Biochemist: The target is a Bacillus protein of the late competence development ComFB family.

Its sequence: MLVNAKEAVMEELFNQYIDQLNMSCLCSRCKEDVLALALNAVKPKYVTDKSKLAYIKAELVDKQKNTSMLVTLAEAARRVNENPHCEQHKKGRG

The starting antibody Fv: VH: EVQLVESGGGLVQPGGSLRLSCAASGFKLRHYTMSWVRQAPGKGPEWVANIQLGSNRPHYVDSVKGRFTISRDNAKNSLYLQMNSLRAEDTAVYYCARVNQFFNPDDYWGQGTLVTVSS VL: DIQMTQSPSSLSASVGDRVTVTCRASEFIILFLNWYQQKPGKAPKVLIYAALYLYSGVPSRFSGSGSGTDFTLTISSLQPEDFATYYCQQAMQNPWTFGQGTKLEIK

In silico complex, binder last:
Amino acid sequence: MLVNAKEAVMEELFNQYIDQLNMSCLCSRCKEDVLALALNAVKPKYVTDKSKLAYIKAELVDKQKNTSMLVTLAEAARRVNENPHCEQHKKGRG
Amino acid sequence: EVQLVESGGGLVQPGGSLRLSCAASGFKLRHYTMSWVRQAPGKGPEWVANIQLGSNRPHYVDSVKGRFTISRDNAKNSLYLQMNSLRAEDTAVYYCARVNQFFNPDDYWGQGTLVTVSS
Amino acid sequence: DIQMTQSPSSLSASVGDRVTVTCRASEFIILFLNWYQQKPGKAPKVLIYAALYLYSGVPSRFSGSGSGTDFTLTISSLQPEDFATYYCQQAMQNPWTFGQGTKLEIK
């Protein structure tokens, strides 16, 4: 199988620090928009071997190695706050 | 131009109350976490309270919990700090600050308003 | 609460000197570390945010480094307007807390 090891790590980091990302809307669309922007802004780590996936995920979750991914998430959250695409909050954004 | 202007400070006796106001201009206050930071004479800054972007959930330093209330009025673009049961150790310059959502710096500060709690 | 400890408490230096100020957090704060400059009678002013990033309008002689618990503010070539008190602040966990300050004085 072909998988981007950073997808699971980015989602885990997002969930771990969501309170510090200061999102104005926490609906599923806004969360997915943040993850999409963040994943598109980082170099992917594709693997085809399940055993390498577990090892790479453990390594990438290390606090020192995930600092740049947290910065990317914070930038993505700011961008989504400025221009949310969810229908529920379109009129409420000033 | 972003501006924050505090008012409502003054001299008050222990046990008294004051309400501080912060008028914001150049940005919409509802889009930011906002904070109150105080600085006692000769001391460093001390974070007092914030009101969270979106949820409007307030947070306080332990020494003021139950006595101070942060609130905002988005229609007036203003932030407030209601201070009850004031103590001598509350004497400080009180700053209103805007919090940047990117790692929470206080990126714009008002000029401050002095609160003196003295018999 | 997360305690922030700055070193040194005060520092004398000459124009043109390279100056470093350190800040240590009692718990891991990743990059939630901000640096402020304060001159007498004025509100603090943000210099560095997220430990590493220069805030808009701040001169490039200021830089920040570190992550986790140990952080440094560096002024590469001190200018007359840089004599002030410098504070670090963690903004990861409520209550947000400041260091005790480092007063930078002219020699």

Where do they meet?

Structural biologist: On a mostly helical site, including target Tyr17, Gln20 and the stretch from Lys63 to Asn81, with Asn22 and Ser24 in a loop. All structures and binding outcomes here are computational estimates, and none has been measured. Numbering is sequential along each chain. I label antibody residues heavy-chain or light-chain; unlabelled residues are the target's.

Biochemist: Does heavy-chain Q101L with light-chain I30W, F32R and M92L hurt binding?

Structural biologist: Yes, predicted binding falls sharply, and no reliable pose emerges. Heavy-chain Gln101 hydrogen-bonds to Asn81, which leucine's side chain cannot do, but any of the four mutations could contribute.

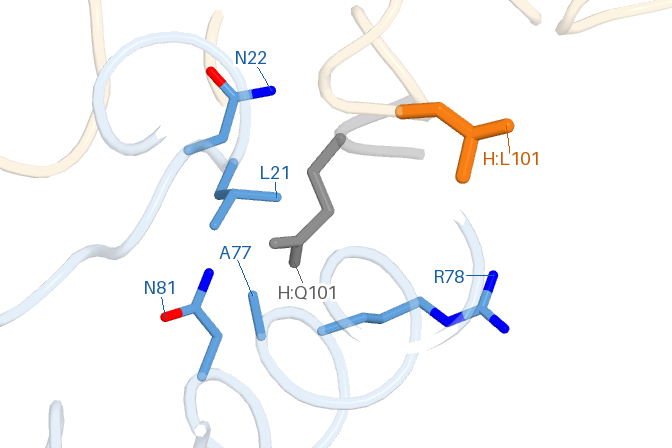
Heavy-chain Q101L overlaid on the earlier pose near Asn22, Arg78 and Asn81, with the old side chain gray, the new orange and target residues blue. Dashes in these pictures mark polar contacts in a single prediction; the text goes by what most predictions agree on, which may be fewer bonds.

Biochemist: Estimate whether light-chain Y53W improves, impairs or maintains binding.

Structural biologist: It likely impairs it severely, leaving no dependable pose. The tyrosine only grazes Val71, so its contacts don't explain the loss.

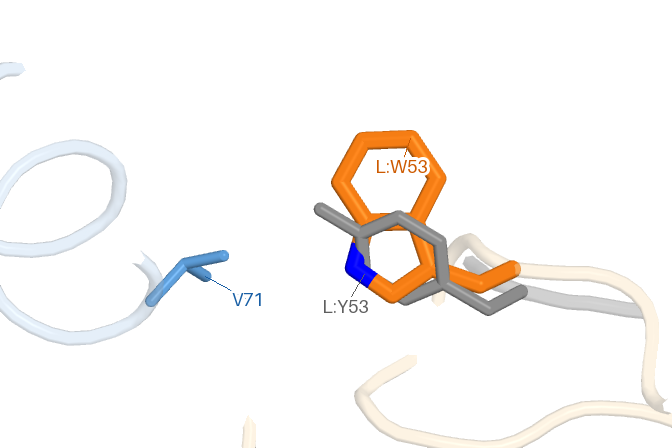
Light-chain Y53W beside Val71.

Biochemist: Can heavy-chain F102H, F103Q and N104T with light-chain F28L be regarded as beneficial?

Structural biologist: No, they are predicted to be highly detrimental, with placement uncertain. Both heavy-chain phenylalanines rest against Val71 and Ala74, a nonpolar patch that polar replacements may suit poorly. Contacts with Asn22 and Lys63 are also at stake.

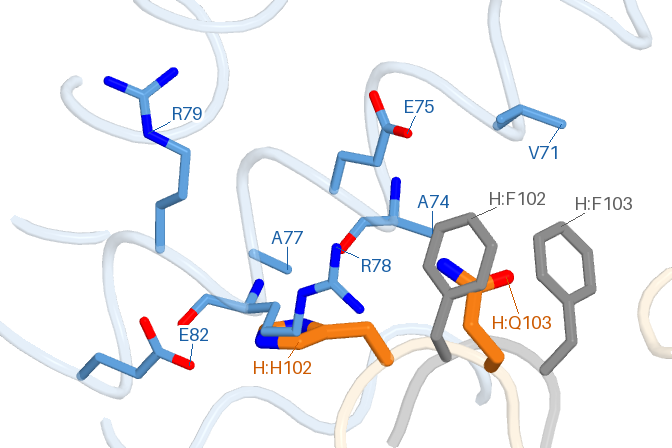
Heavy-chain F102H and F103Q overlaid on the earlier pose near Val71, Ala74 and Glu75.

Biochemist: Tell me whether heavy-chain Q52K and G54A with light-chain M92L and N94Y gain or lose affinity.

Structural biologist: They gain substantial predicted affinity, and this becomes the working design. Where glutamine only brushes Asp19, heavy-chain Lys52 forms a salt bridge and hydrogen-bonds to its backbone and to Asn22. Heavy-chain Ala54 adds a methyl against Ser24. Light-chain Leu92 keeps the backbone hydrogen bond to Gln20 and adds packing against Tyr17 and Gln20, while light-chain Tyr94 just reaches Asp19. Together these gains apparently outweigh losses elsewhere, including light-chain Ser67's bond to Gln64.

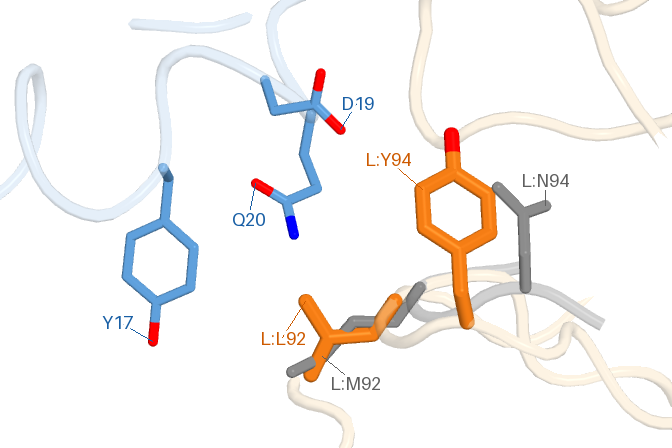
Light-chain M92L and N94Y near Tyr17, Asp19 and Gln20.

Biochemist: Does heavy-chain L53M with light-chain F28Y, F32L and Y94F hurt the working design?

Structural biologist: Yes, modelled binding is much weaker, without a settled pose. Light-chain Phe32 lies against Gln20 and Leu70, which leucine may cover less well, though that mutation isn't isolated.

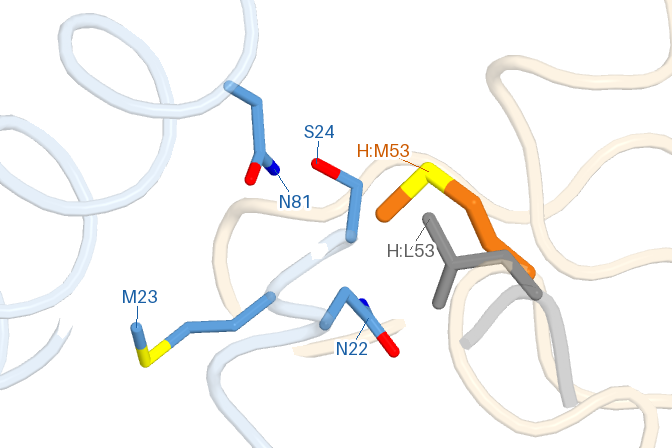
Heavy-chain L53M near Asn22 and Ser24.

Biochemist: What is your estimate for heavy-chain Q101D with light-chain I30E, Y53H and L92F?

Structural biologist: They likely impair binding greatly, and no trustworthy complex results. Aspartate may be too short to reach Asn81, and glutamate brings charge where isoleucine touches Tyr17, Thr67 and Leu70.

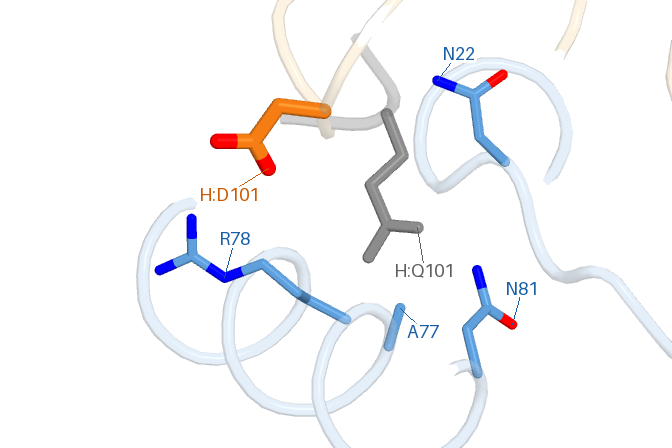
Heavy-chain Q101D overlaid on the earlier pose near Asn22, Arg78 and Asn81.

Biochemist: Is heavy-chain L53F beneficial for engaging the target?

Structural biologist: No, it is strongly detrimental in the prediction. Like leucine, phenylalanine contacts Asn22 and Ser24, but heavy-chain Lys52 loses its salt bridge to Asp19. The bulkier ring may shift the loop.

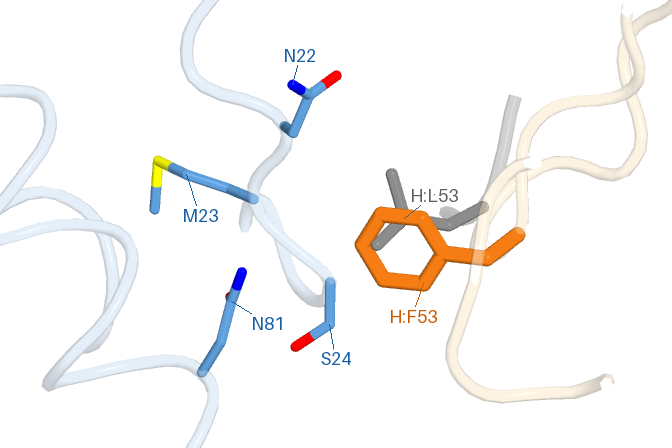
Heavy-chain L53F near Asn22 and Ser24.

Biochemist: Does the heavy-chain N104F design gain or lose affinity?

Structural biologist: It loses a great deal of predicted affinity and has no clear pose. The asparagine hydrogen-bonds to Asn22; phenylalanine lacks that polar group and may crowd the site.

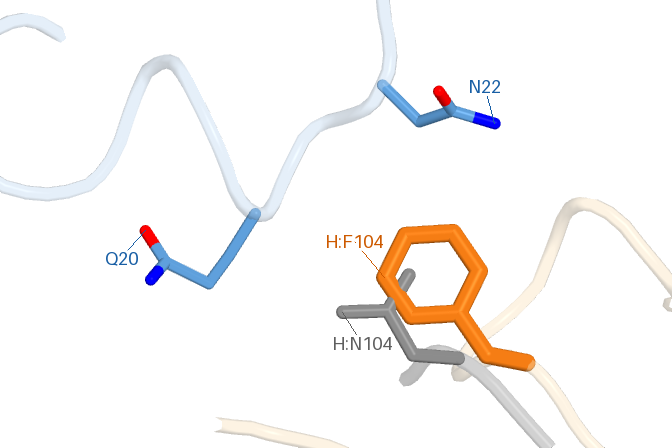
Heavy-chain N104F near Gln20 and Asn22.

Biochemist: Does light-chain I30N hurt binding?

Structural biologist: No, it is predicted to help, and joins the working design. Asparagine retains isoleucine's packing against Tyr17 and Leu70, gives up Thr67, and adds hydrogen bonds to Tyr17 and Asn66, suggesting this spot rewards a polar partner. Heavy-chain Phe103 also gains contact with Leu70. The Asp19 salt bridge disappears, so it seems dispensable here.

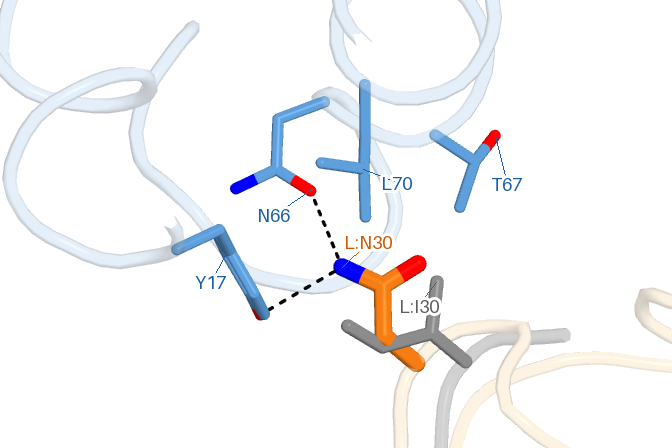
Light-chain I30N among Tyr17, Asn66, Thr67 and Leu70.

Biochemist: Estimate the effect of heavy-chain R30T, L53F and N100I with light-chain F32L.

Structural biologist: Likely a severe impairment, with no convincing pose. Heavy-chain Arg30 and Asn100 lack steady contacts. Heavy-chain L53F, unfavorable alone earlier, is one suspect; removing the light-chain ring against Tyr17, Gln20 and Leu70 is another.

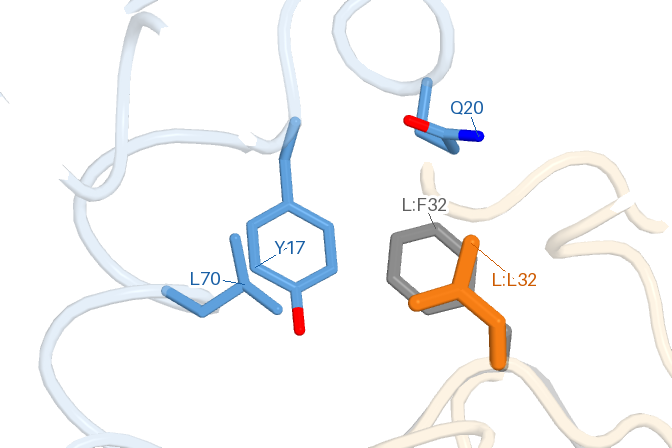
Light-chain F32L near Tyr17, Gln20 and Leu70.

Biochemist: Can light-chain Q93G be considered beneficial?

Structural biologist: No, it is predicted to be inconsequential. Neither residue contacts the target consistently, and the working design keeps glutamine.

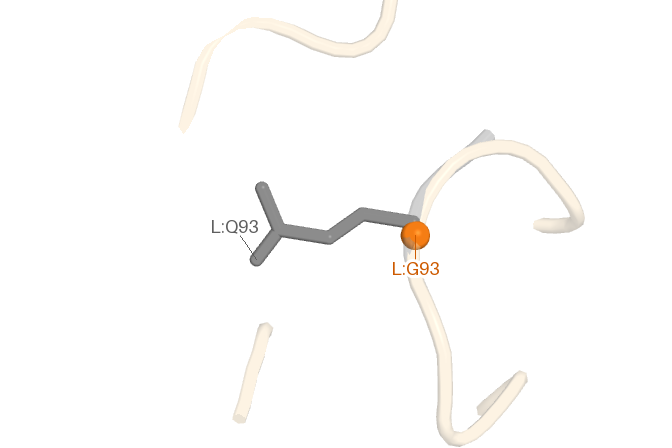
Light-chain Q93G, with no target residue close enough to draw.

Biochemist: Tell me whether heavy-chain N56G and Q101G with light-chain L52D and L92V gain or lose affinity.

Structural biologist: Computed affinity drops steeply, and the pose is unresolved. Heavy-chain Q101G removes a side chain that meets Asn22, Arg78 and Asn81, and may loosen the loop, although the other mutations could matter too.

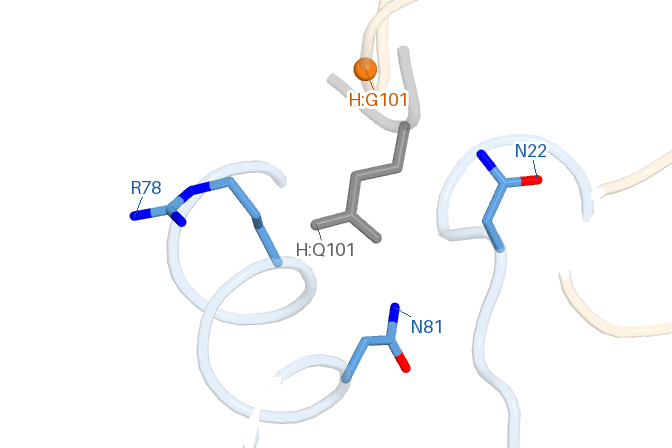
Heavy-chain Q101G near Asn22, Arg78 and Asn81.

Biochemist: Does light-chain N30D hurt binding?

Structural biologist: Yes, predicted binding weakens. Aspartate preserves the Tyr17 and Leu70 contacts but loses the hydrogen bond to Asn66, perhaps because a carboxylate cannot donate one as an amide can.

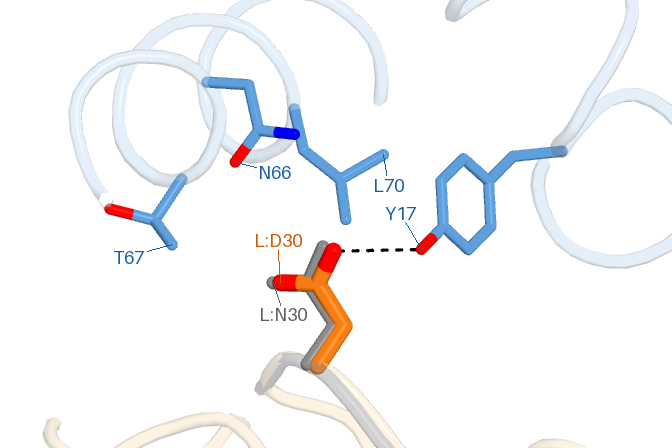
Light-chain N30D near Tyr17, Asn66 and Leu70.

Biochemist: Would light-chain L92I improve, impair or maintain binding?

Structural biologist: It likely maintains it. Isoleucine keeps the backbone hydrogen bond and packing with Gln20, losing Tyr17 at little apparent cost. Leucine stays.

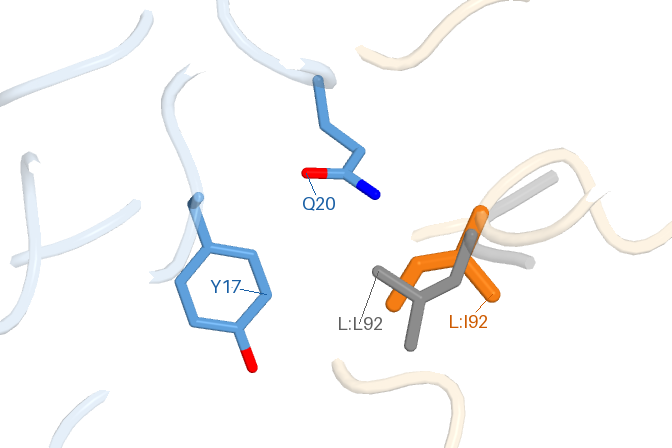
Light-chain L92I beside Tyr17 and Gln20.

Biochemist: Is heavy-chain L53I beneficial?

Structural biologist: No, expected binding is about the same. Isoleucine keeps the Asn22 contact and adds Ser24, while heavy-chain Gln101 gains a hydrogen bond to Leu21's backbone. These extras bring no evident advantage, so leucine remains.

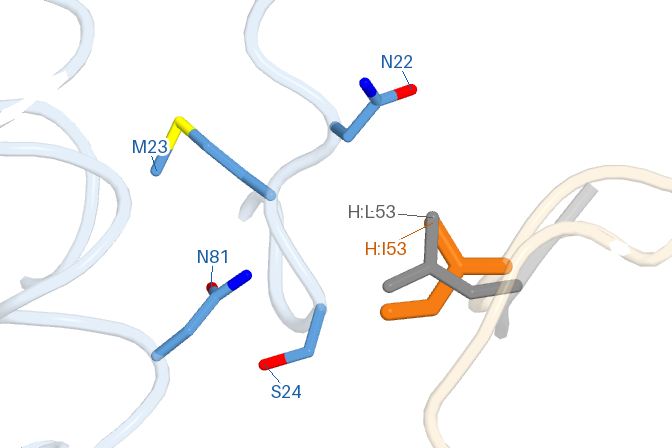
Heavy-chain L53I near Asn22 and Ser24.

Biochemist: Do heavy-chain H31K and L53A with light-chain F32L and L92V gain or lose affinity?

Structural biologist: They lose heavily in predicted affinity. The heavy-chain mutations forfeit a faint touch on Arg93 and packing against Asn22. Light-chain Leu32 misses Gln20, and light-chain Val92 retains only the backbone hydrogen bond. Together, the smaller side chains probably leave the interface underfilled, despite new contacts elsewhere.

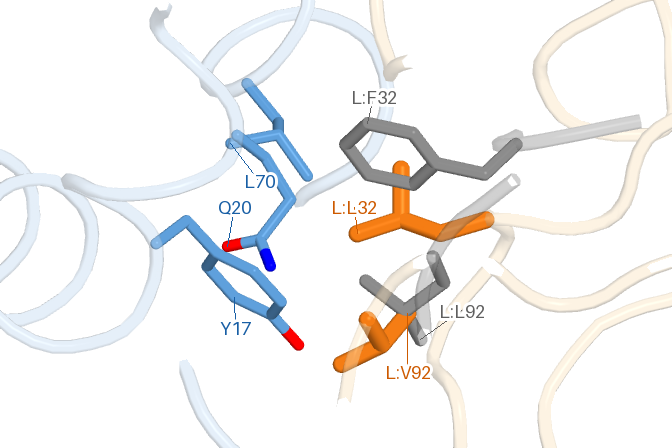
Light-chain F32L and L92V near Tyr17, Gln20 and Leu70.

Biochemist: Does heavy-chain N104Y hurt binding?

Structural biologist: Yes, predicted binding suffers badly, with no credible pose. As with phenylalanine, the ring probably fits poorly where the small amide bonds to Asn22, even with a hydroxyl added.

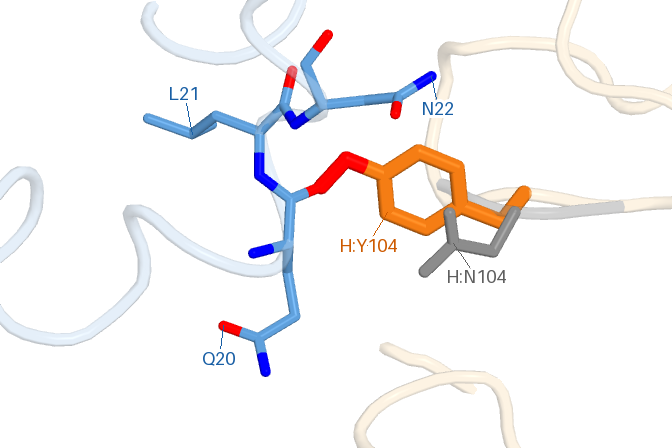
Heavy-chain N104Y near Gln20, Leu21 and Asn22.

Biochemist: Which design is best overall?

Structural biologist: The one carrying heavy-chain Q52K and G54A with light-chain I30N, M92L and N94Y. It has a confidently modelled interface and far better predicted binding than the start.

Its sequence: VH: EVQLVESGGGLVQPGGSLRLSCAASGFKLRHYTMSWVRQAPGKGPEWVANIKLASNRPHYVDSVKGRFTISRDNAKNSLYLQMNSLRAEDTAVYYCARVNQFFNPDDYWGQGTLVTVSS VL: DIQMTQSPSSLSASVGDRVTVTCRASEFINLFLNWYQQKPGKAPKVLIYAALYLYSGVPSRFSGSGSGTDFTLTISSLQPEDFATYYCQQALQYPWTFGQGTKLEIK

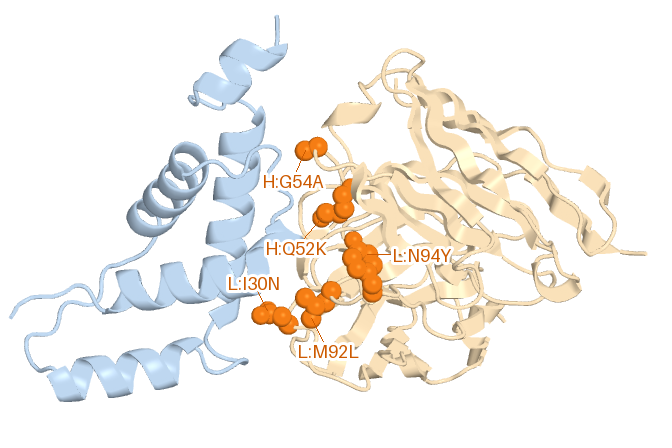
The whole final complex, target pale blue and antibody pale orange, with side chains that differ from the start as orange spheres.

Biochemist: What does this target want from a binder?

Structural biologist: The predictions favor hydrogen-bonding partners around Asn22: heavy-chain Lys52, which also reaches Asp19's backbone, heavy-chain Gln101, which also reaches Asn81, and heavy-chain Asn104. A neutral amide at light-chain position 30 suits Tyr17 and Asn66.

Nonpolar packing surrounds these bonds. Heavy-chain Phe102 and Phe103 cover the helix around Ala74, light-chain Phe32 covers Tyr17, Gln20 and Leu70, and heavy-chain Ala54 meets Ser24. Leucine or isoleucine serves at heavy-chain 53 and light-chain 92. Support for those phenylalanines, the alanine, the lysine and the glutamine comes only from contacts and combined mutations.

The predictions disfavor aromatic rings at heavy-chain 104, phenylalanine at heavy-chain 53, tryptophan at light-chain 53, negative charge at light-chain 30, and shrinking several packing residues at once.